The site on this putative restriction endonuclease domain-containing protein posed a mixed chemical problem. A nonpolar patch formed by a helix and neighbouring strands lay beside exposed backbone and loops carrying both acidic and basic side chains, and a two-helix minibinder of 63 residues had to accommodate them together. All structures and binding effects described here were computed by a structure prediction model, so they are plausible estimates and not measurements.

Target sequence: MMPVEDFEALARGCPETVTLELINGKLEVKAVRDGDHGTIFMWLLRQCLRHRPDLDLHPEQGLMVEPHRQGRARPYGALAPRRHFAGQGEWAPTSGVLMTVDMTSYDDDHASACPYAAAGIPLRLLIDRRSGTFAVRSEPDSVRYRHQRLYDFGEAVALPHPVSITVNTEELKNYTG

Starting binder sequence: SNERRIHLGEKKRLLKSLRDFEKFLEELLKQPSEVSKERTDMTLADKRALIREVEAIIRALEA

Backbone model:
Amino acid sequence: MMPVEDFEALARGCPETVTLELINGKLEVKAVRDGDHGTIFMWLLRQCLRHRPDLDLHPEQGLMVEPHRQGRARPYGALAPRRHFAGQGEWAPTSGVLMTVDMTSYDDDHASACPYAAAGIPLRLLIDRRSGTFAVRSEPDSVRYRHQRLYDFGEAVALPHPVSITVNTEELKNYTG
Amino acid sequence: SNERRIHLGEKKRLLKSLRDFEKFLEELLKQPSEVSKERTDMTLADKRALIREVEAIIRALEA
Repeated sequence: MMPVEDFEALARGCPETVTLELINGKLEVKAVRDGDHGTIFMWLLRQCLRHRPDLDLHPEQGLMVEPHRQGRARPYGALAPRRHFAGQGEWAPTSGVLMTVDMTSYDDDHASACPYAAAGIPLRLLIDRRSGTFAVRSEPDSVRYRHQRLYDFGEAVALPHPVSITVNTEELKNYTG
Repeated sequence: SNERRIHLGEKKRLLKSLRDFEKFLEELLKQPSEVSKERTDMTLADKRALIREVEAIIRALEA
């Protein structure tokens, strides 16, 4: 297991096509983003701003997770109060984050979902472009989210408290396949 | 066919990142000051071990 200082130096030096995380004591490499990732992010940002102008969806903010392992996560989106990350460094505490967002296939939440639940972040939204589904994870315990709701692209997706919005997702049907 | 196309696309994007990371590590091993200004305490052996791990992941994904 590499020291976190070495991890941070590698992460900082990598080309933009490489996003690294240190989760569960292991180095993880995230898939490179494409234009559909960016388009979906902007769509979600607009949905959040329309209903909750007091919140910002921050792209790819590094978060300090799993303090006993000095973990480092970089979710595609972190929803928090406006200006929450202003002045923060490359890796910020998780306090005040309401929801994390990732755009990836999910078949096991052990390696990717646990650090956010352990941090007490209320919600996690996973957007699976392969299957055309959303997973809304909620009710974190010290290990994982205890609840998950699945939605198909096109359904109205409920993001519960503390976000408290319902999002029309018809537009996302254009990004399946 | 939709699921197959999306699945292949996700794998290709992951492989792209892994190959770019491997290339970065190989260049860092040869010319560290020209590839990154960031310093690490990683030894040459540590860097080589990481390259081997990345290559194994790539092989598993391509199989």

## Design 1: position 21

Engineered into the starting binder, the mutation of F to Y at position 21 was predicted to loosen binding greatly. F21, on the binder's first helix, had nestled among target residues C14, V18, L20, L27 and V29, whereas the variant could not be placed reliably. Burying a hydroxyl group in this nonpolar pocket was probably costly. The starting binder remained the current lead.

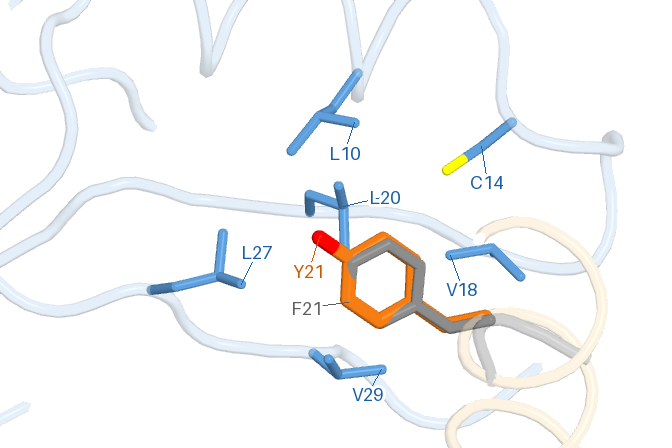
F to Y at position 21 is overlaid on the earlier pose, with the old side chain in gray, the new one in orange, and target residues including C14, V18, L20, L27 and V29 in blue. Throughout, dashed lines are the polar contacts of just the one model drawn; the description keeps to bonds found in a majority of the models.

## Design 2: position 10

Predicted engagement of the target waned sharply with E to R at position 10. E10, on the first helix, had formed a hydrogen bond with target S105, but no dependable binding mode emerged with arginine. A positive charge may have been unwelcome near target R129 and R130, and E10 was kept.

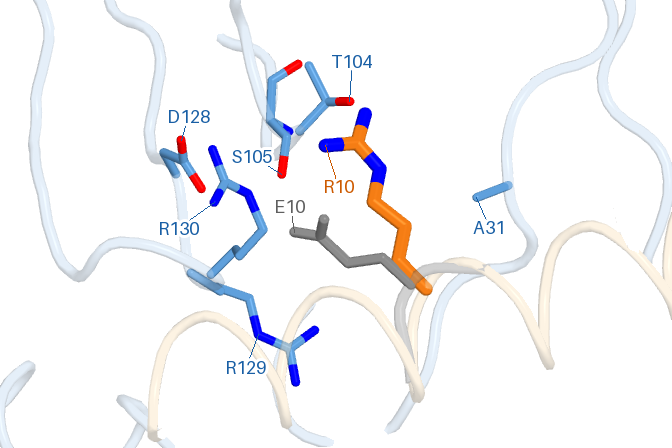
E to R at position 10 is overlaid on the earlier pose near target S105, R129 and R130.

## Design 3: position 17

Once S to L at position 17 was in the sequence, computed affinity was much lower. This first-helix serine had hydrogen-bonded to the target backbone at T17, K30 and V32, and the leucine variant had no well-defined placement. Leucine lacks the hydroxyl and probably crowded that backbone as well. The mutation was dropped.

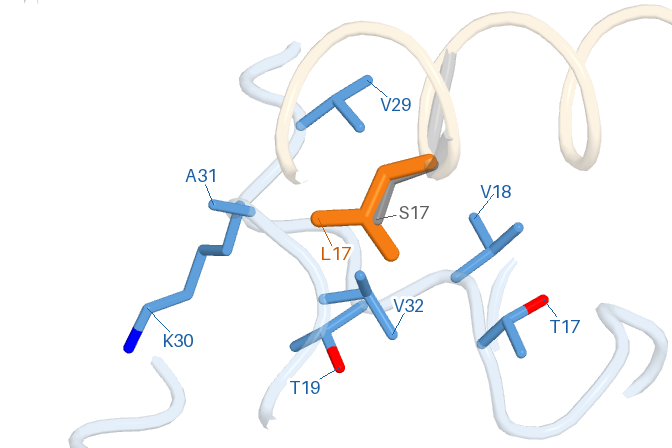
S to L at position 17 is overlaid on the earlier pose near target T17, K30 and V32.

## Design 4: position 16

Relative to the current lead, K to F at position 16 was predicted to bind better. The lysine, on the first helix, had rested against target V32. Phenylalanine kept that contact and also reached target T17, while binder L14 gained a contact with target V29. The ring plausibly covered these small branched side chains better than a flexible, charged lysine could. This design became the current lead.

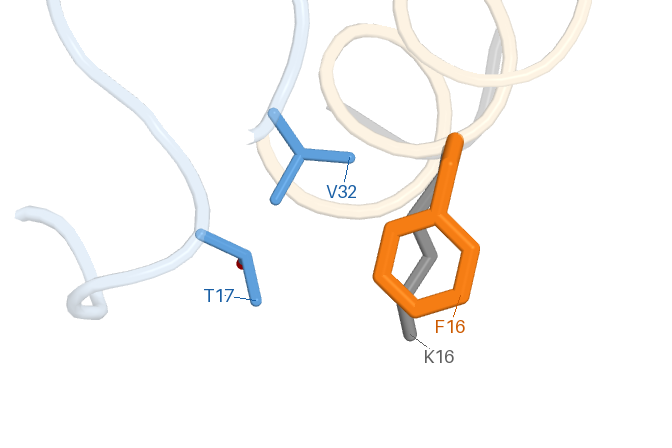
K to F at position 16 is shown with target T17 and V32.

## Design 5: position 13

Introduced into the current lead, R to K at position 13 loosened modelled binding. Both residues formed a salt bridge from the first helix to target D34, and both lay near the like charge of target R129. Lysine, however, lost the hydrogen bonds to the backbone of target V32 and exchanged contact with target A31 for H37. A new salt bridge between binder E10 and target R129 did not compensate. Arginine was retained, its guanidinium group apparently offering more than charge alone.

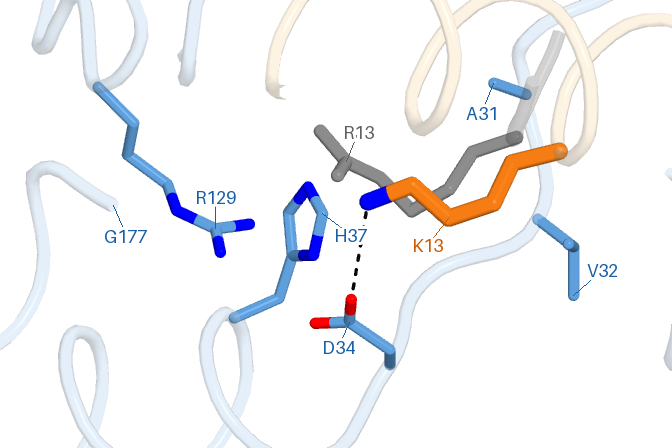
R to K at position 13 is shown with target A31, V32, D34, H37 and R129.

## Design 6: position 21

Engagement by the variant carrying F to L at position 21 was predicted to wane. Of the target pocket that had surrounded phenylalanine, leucine touched only V18, and binder M42 also lost contact with target L10. Nonpolar character alone seemed insufficient when the side chain was too small to fill the space, and F21 stayed.

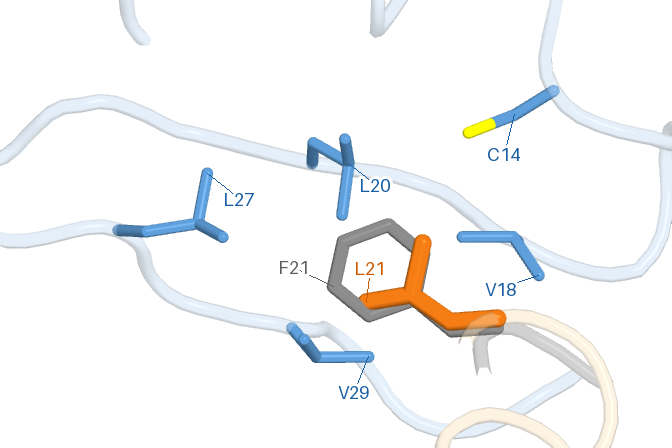
F to L at position 21 is shown with target C14, V18, L20, L27 and V29.

## Design 7: position 50

With L to F at position 50 in place, expected affinity was far lower. L50, on the binder's second helix, had lain against target L27, whereas phenylalanine met target M2 and L10 instead. The larger, stiffer ring may have been unable to occupy the leucine's position at the edge of the pocket. The current lead was unchanged.

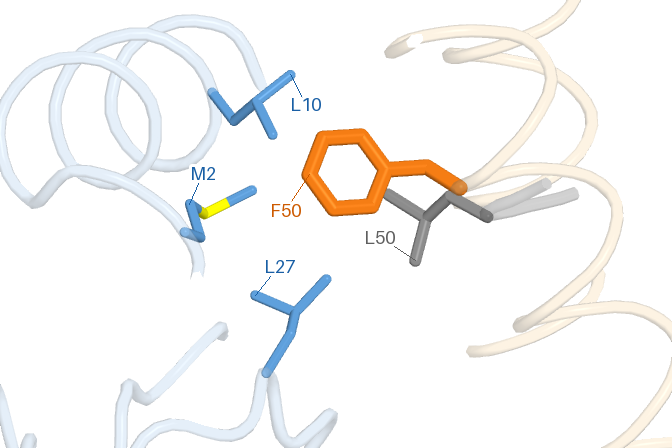
L to F at position 50 is shown with target M2, L10 and L27.

## Design 8: position 21

Compared with the current lead, F to W at position 21 was predicted to bind far worse. The close fit of phenylalanine in the nonpolar pocket gave way to an uncertain placement of the binder, probably because the indole was too bulky. Together with the tyrosine and leucine results, this suggested a pocket selective for both size and polarity. F21 was again kept.

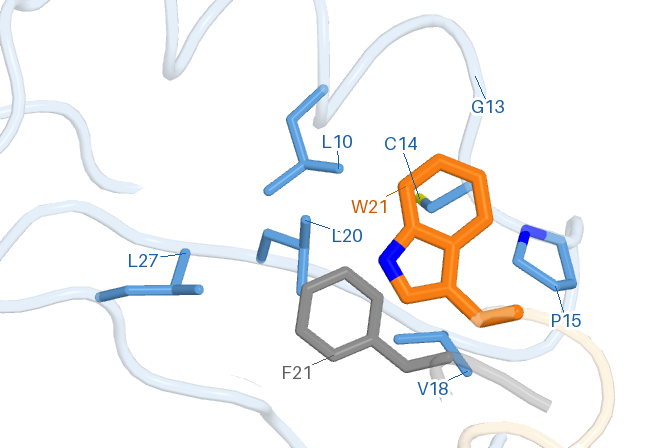
F to W at position 21 is shown with target residues including C14, V18, L20 and L27.

## Design 9: position 42

Built into the current lead, M to D at position 42 weakened predicted binding. M42, on the second helix, had touched target D6 and L10, but aspartate made no lasting contact. The binder shifted, bringing its D46 near target D6 and separating its L14 from target V29. Repulsion between those acids may have contributed, and the mutation was not carried forward.

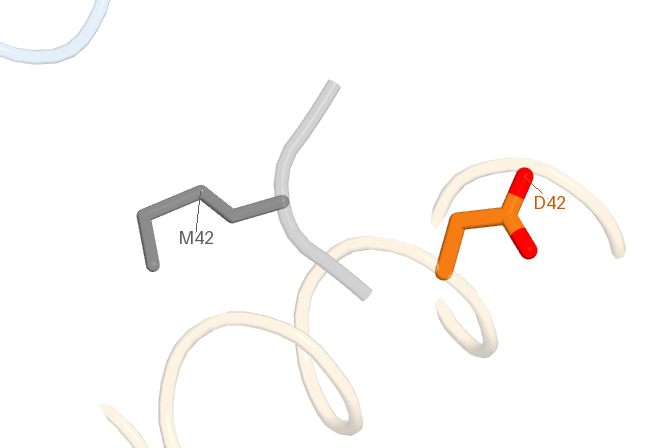
M to D at position 42 is shown with the old binder overlaid on the new pose and no target residue near enough to draw.

## Design 10: position 17

Modelled engagement fell steeply with S to A at position 17. Alanine touched target A31 but made none of the serine's hydrogen bonds to the target backbone. The binder moved, and its R13 lost packing and a backbone hydrogen bond with target V32, although its E10 and D20 found target H37 and P15, respectively. Since a small replacement also fared badly, the hydroxyl itself appeared important, and serine was retained.

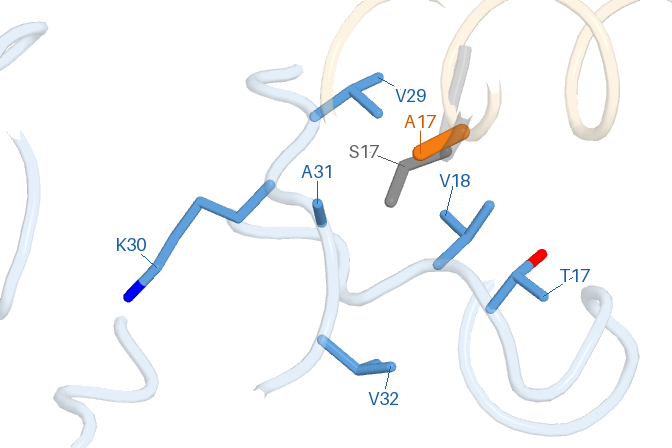
S to A at position 17 is shown with target T17, K30, A31 and V32.

## Design 11: position 28

Once L to D at position 28 was present, predicted affinity was much lower. L28, late in the first helix, had only grazed target L10. Aspartate made no stable contact, and the backbone hydrogen bond between binder R13 and target V32 disappeared. These small changes did not explain so large an effect, although a charge here may have disturbed the packing between the binder's helices. Leucine stayed.

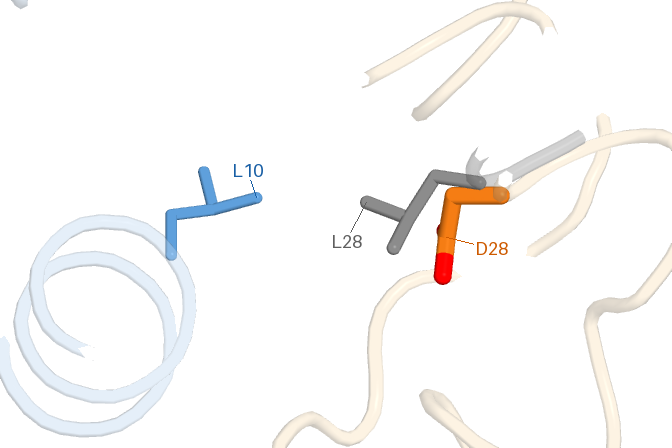
L to D at position 28 is shown with target L10.

## Design 12: position 42

Relative to the current lead, M to E at position 42 was predicted to bind far better. Like aspartate, glutamate gave up the contacts with target D6 and L10 and made no persistent ones of its own. This time the binder settled so that its E3 met target R130 and its I6 met target R129 and R130. In exchange, binder R13 lost its backbone-to-backbone hydrogen bond with target V32, binder L14 left target V29, and binder S17 lost its bond to target K30.

The gain therefore seemed to come from the new pose. Negative charge alone could not account for it, and the contacts did not reveal why acids differing by one methylene group behaved so differently. This design, carrying F16 and E42, became the current lead.

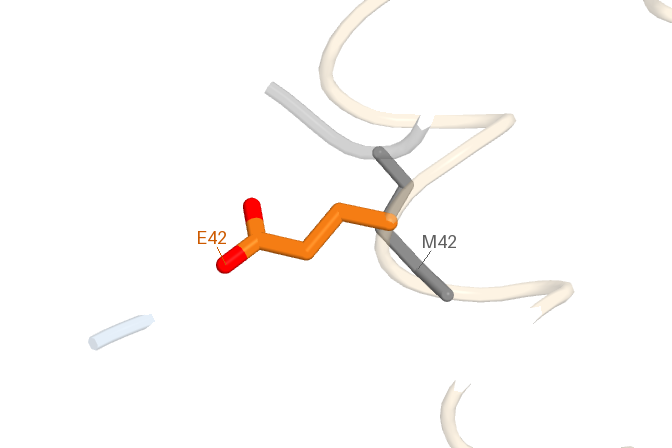
M to E at position 42 is shown with the old binder overlaid on the new pose and no target residue within drawing range.

## Design 13: position 17

Engineered into the new lead, S to D at position 17 greatly loosened computed binding. Serine had bonded to the backbone of target T17 and V32, whereas aspartate held only V32. Binder F16 also lost target T17, and binder K47 lost target V29. A carboxylate cannot donate a hydrogen bond and is costly to bury, which probably made it a poor substitute. S17 was kept.

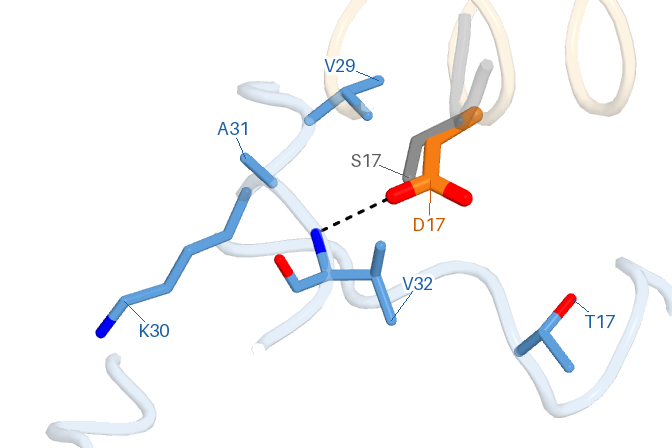
S to D at position 17 is shown with target T17, V29 and V32.

## Design 14: position 35

Predicted engagement waned markedly with V to L at position 35. In the current lead, this valine in the loop between the binder's helices sat against target D6 and L10, but leucine found no steady partner. Salt bridges from binder E10 to target R130 and from binder K11 to target D108 were lost, although hydrogen bonds to the backbone of target K30 and V32 returned. The compact valine may have helped to seat the loop, and it was retained.

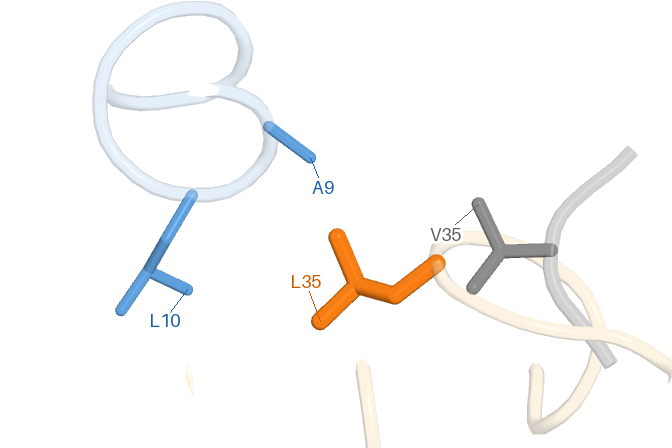
V to L at position 35 is shown near target A9 and L10, with the old binder overlaid on the new pose.

## Design 15: position 47

With K to M at position 47 in the sequence, expected affinity was essentially unchanged. K47, on the second helix, had lain along target L27 and V29 and hydrogen-bonded to the L27 backbone. Methionine only brushed those residues, while binder R39 gained packing against target D6. The lysine's contacts thus appeared dispensable or readily offset, but the mutation brought no clear benefit and was not adopted.

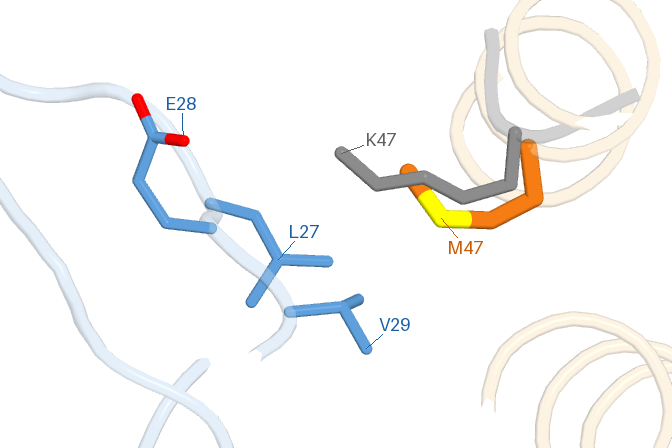
K to M at position 47 is shown with target L27, E28 and V29.

## Design 16: position 2

Against the current lead, N to T at position 2 was predicted to bind about equally well. N2, at the start of the first helix, had touched the target's terminal G177, whereas threonine made no sustained contact. The salt bridge between binder K11 and target D108 also lapsed, suggesting that neither interaction contributed much. The current lead stood.

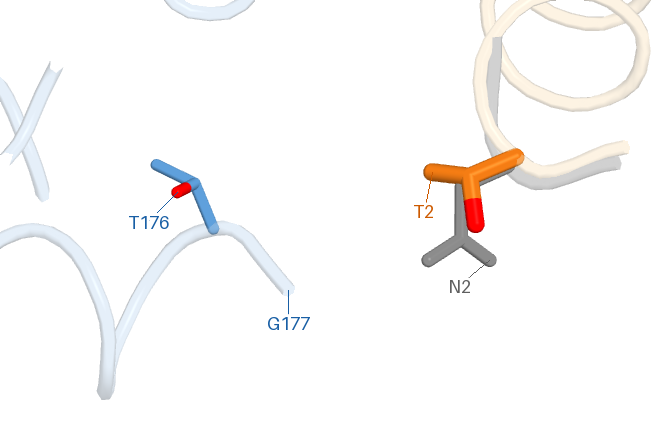
N to T at position 2 is shown with target T176 and G177.

## Design 17: position 47

Placed in the current lead, K to Y at position 47 loosened predicted binding. Tyrosine met target L10 instead of L27 and V29, and the binder shifted. Its E10 gained hydrogen bonds to target T104 and S105, but its E3 and I6 lost their hold on the target loop bearing R129 and R130. Because methionine had been tolerated, displacement by the bulky ring was a likelier cause than loss of the lysine's charge. The mutation was set aside.

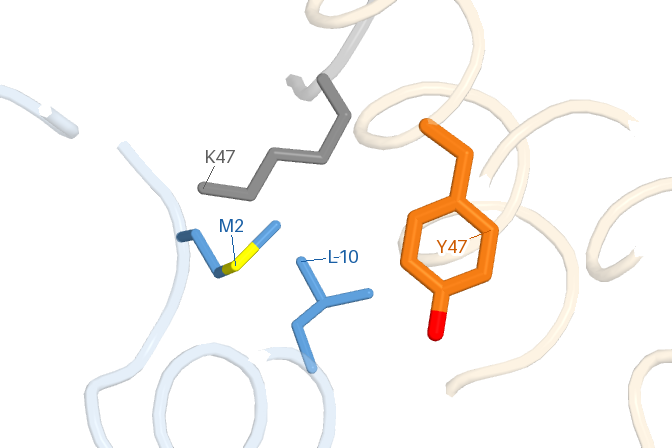
K to Y at position 47 is shown near target M2 and L10, with the old binder overlaid on the new pose.

## The resulting binder and the target's preferences

The best binder overall was design 12, which combined K to F at position 16 with M to E at position 42. It was predicted to bind far better than the starting binder, and its interface was modelled with confidence.

Final binder sequence: SNERRIHLGEKKRLLFSLRDFEKFLEELLKQPSEVSKERTDETLADKRALIREVEAIIRALEA

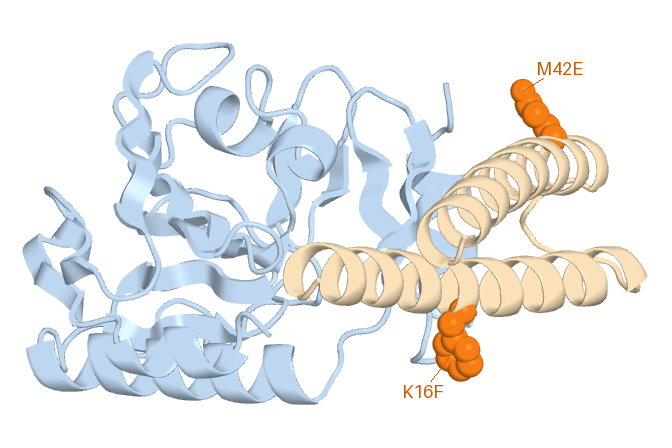
The whole final complex is shown with the target in pale blue, the binder in pale orange, and the mutated side chains F16 and E42 as orange spheres.

The predictions favored an interface centred on the binder's first helix. Position 21 called for phenylalanine to fill the pocket of target C14, V18, L20, L27 and V29, in preference to smaller, larger or more polar side chains. Position 17 called for the small hydroxyl-bearing serine against the target backbone, and position 13 for arginine, which both paired with target D34 and bonded to the backbone of target V32. Phenylalanine at position 16 added favorable cover over target T17.

Elsewhere, the predictions favored leucine at binder positions 28 and 50, valine at 35 and glutamate at 42, the last accompanying a pose that brought binder E3 and I6 against the target's R129 and R130 loop. Threonine at position 2 and methionine at 47 were tolerated. The changes they disfavored included arginine at binder position 10, aspartate at 17, 28 or 42, leucine at 35, and the aromatic rings tried at 47 and 50.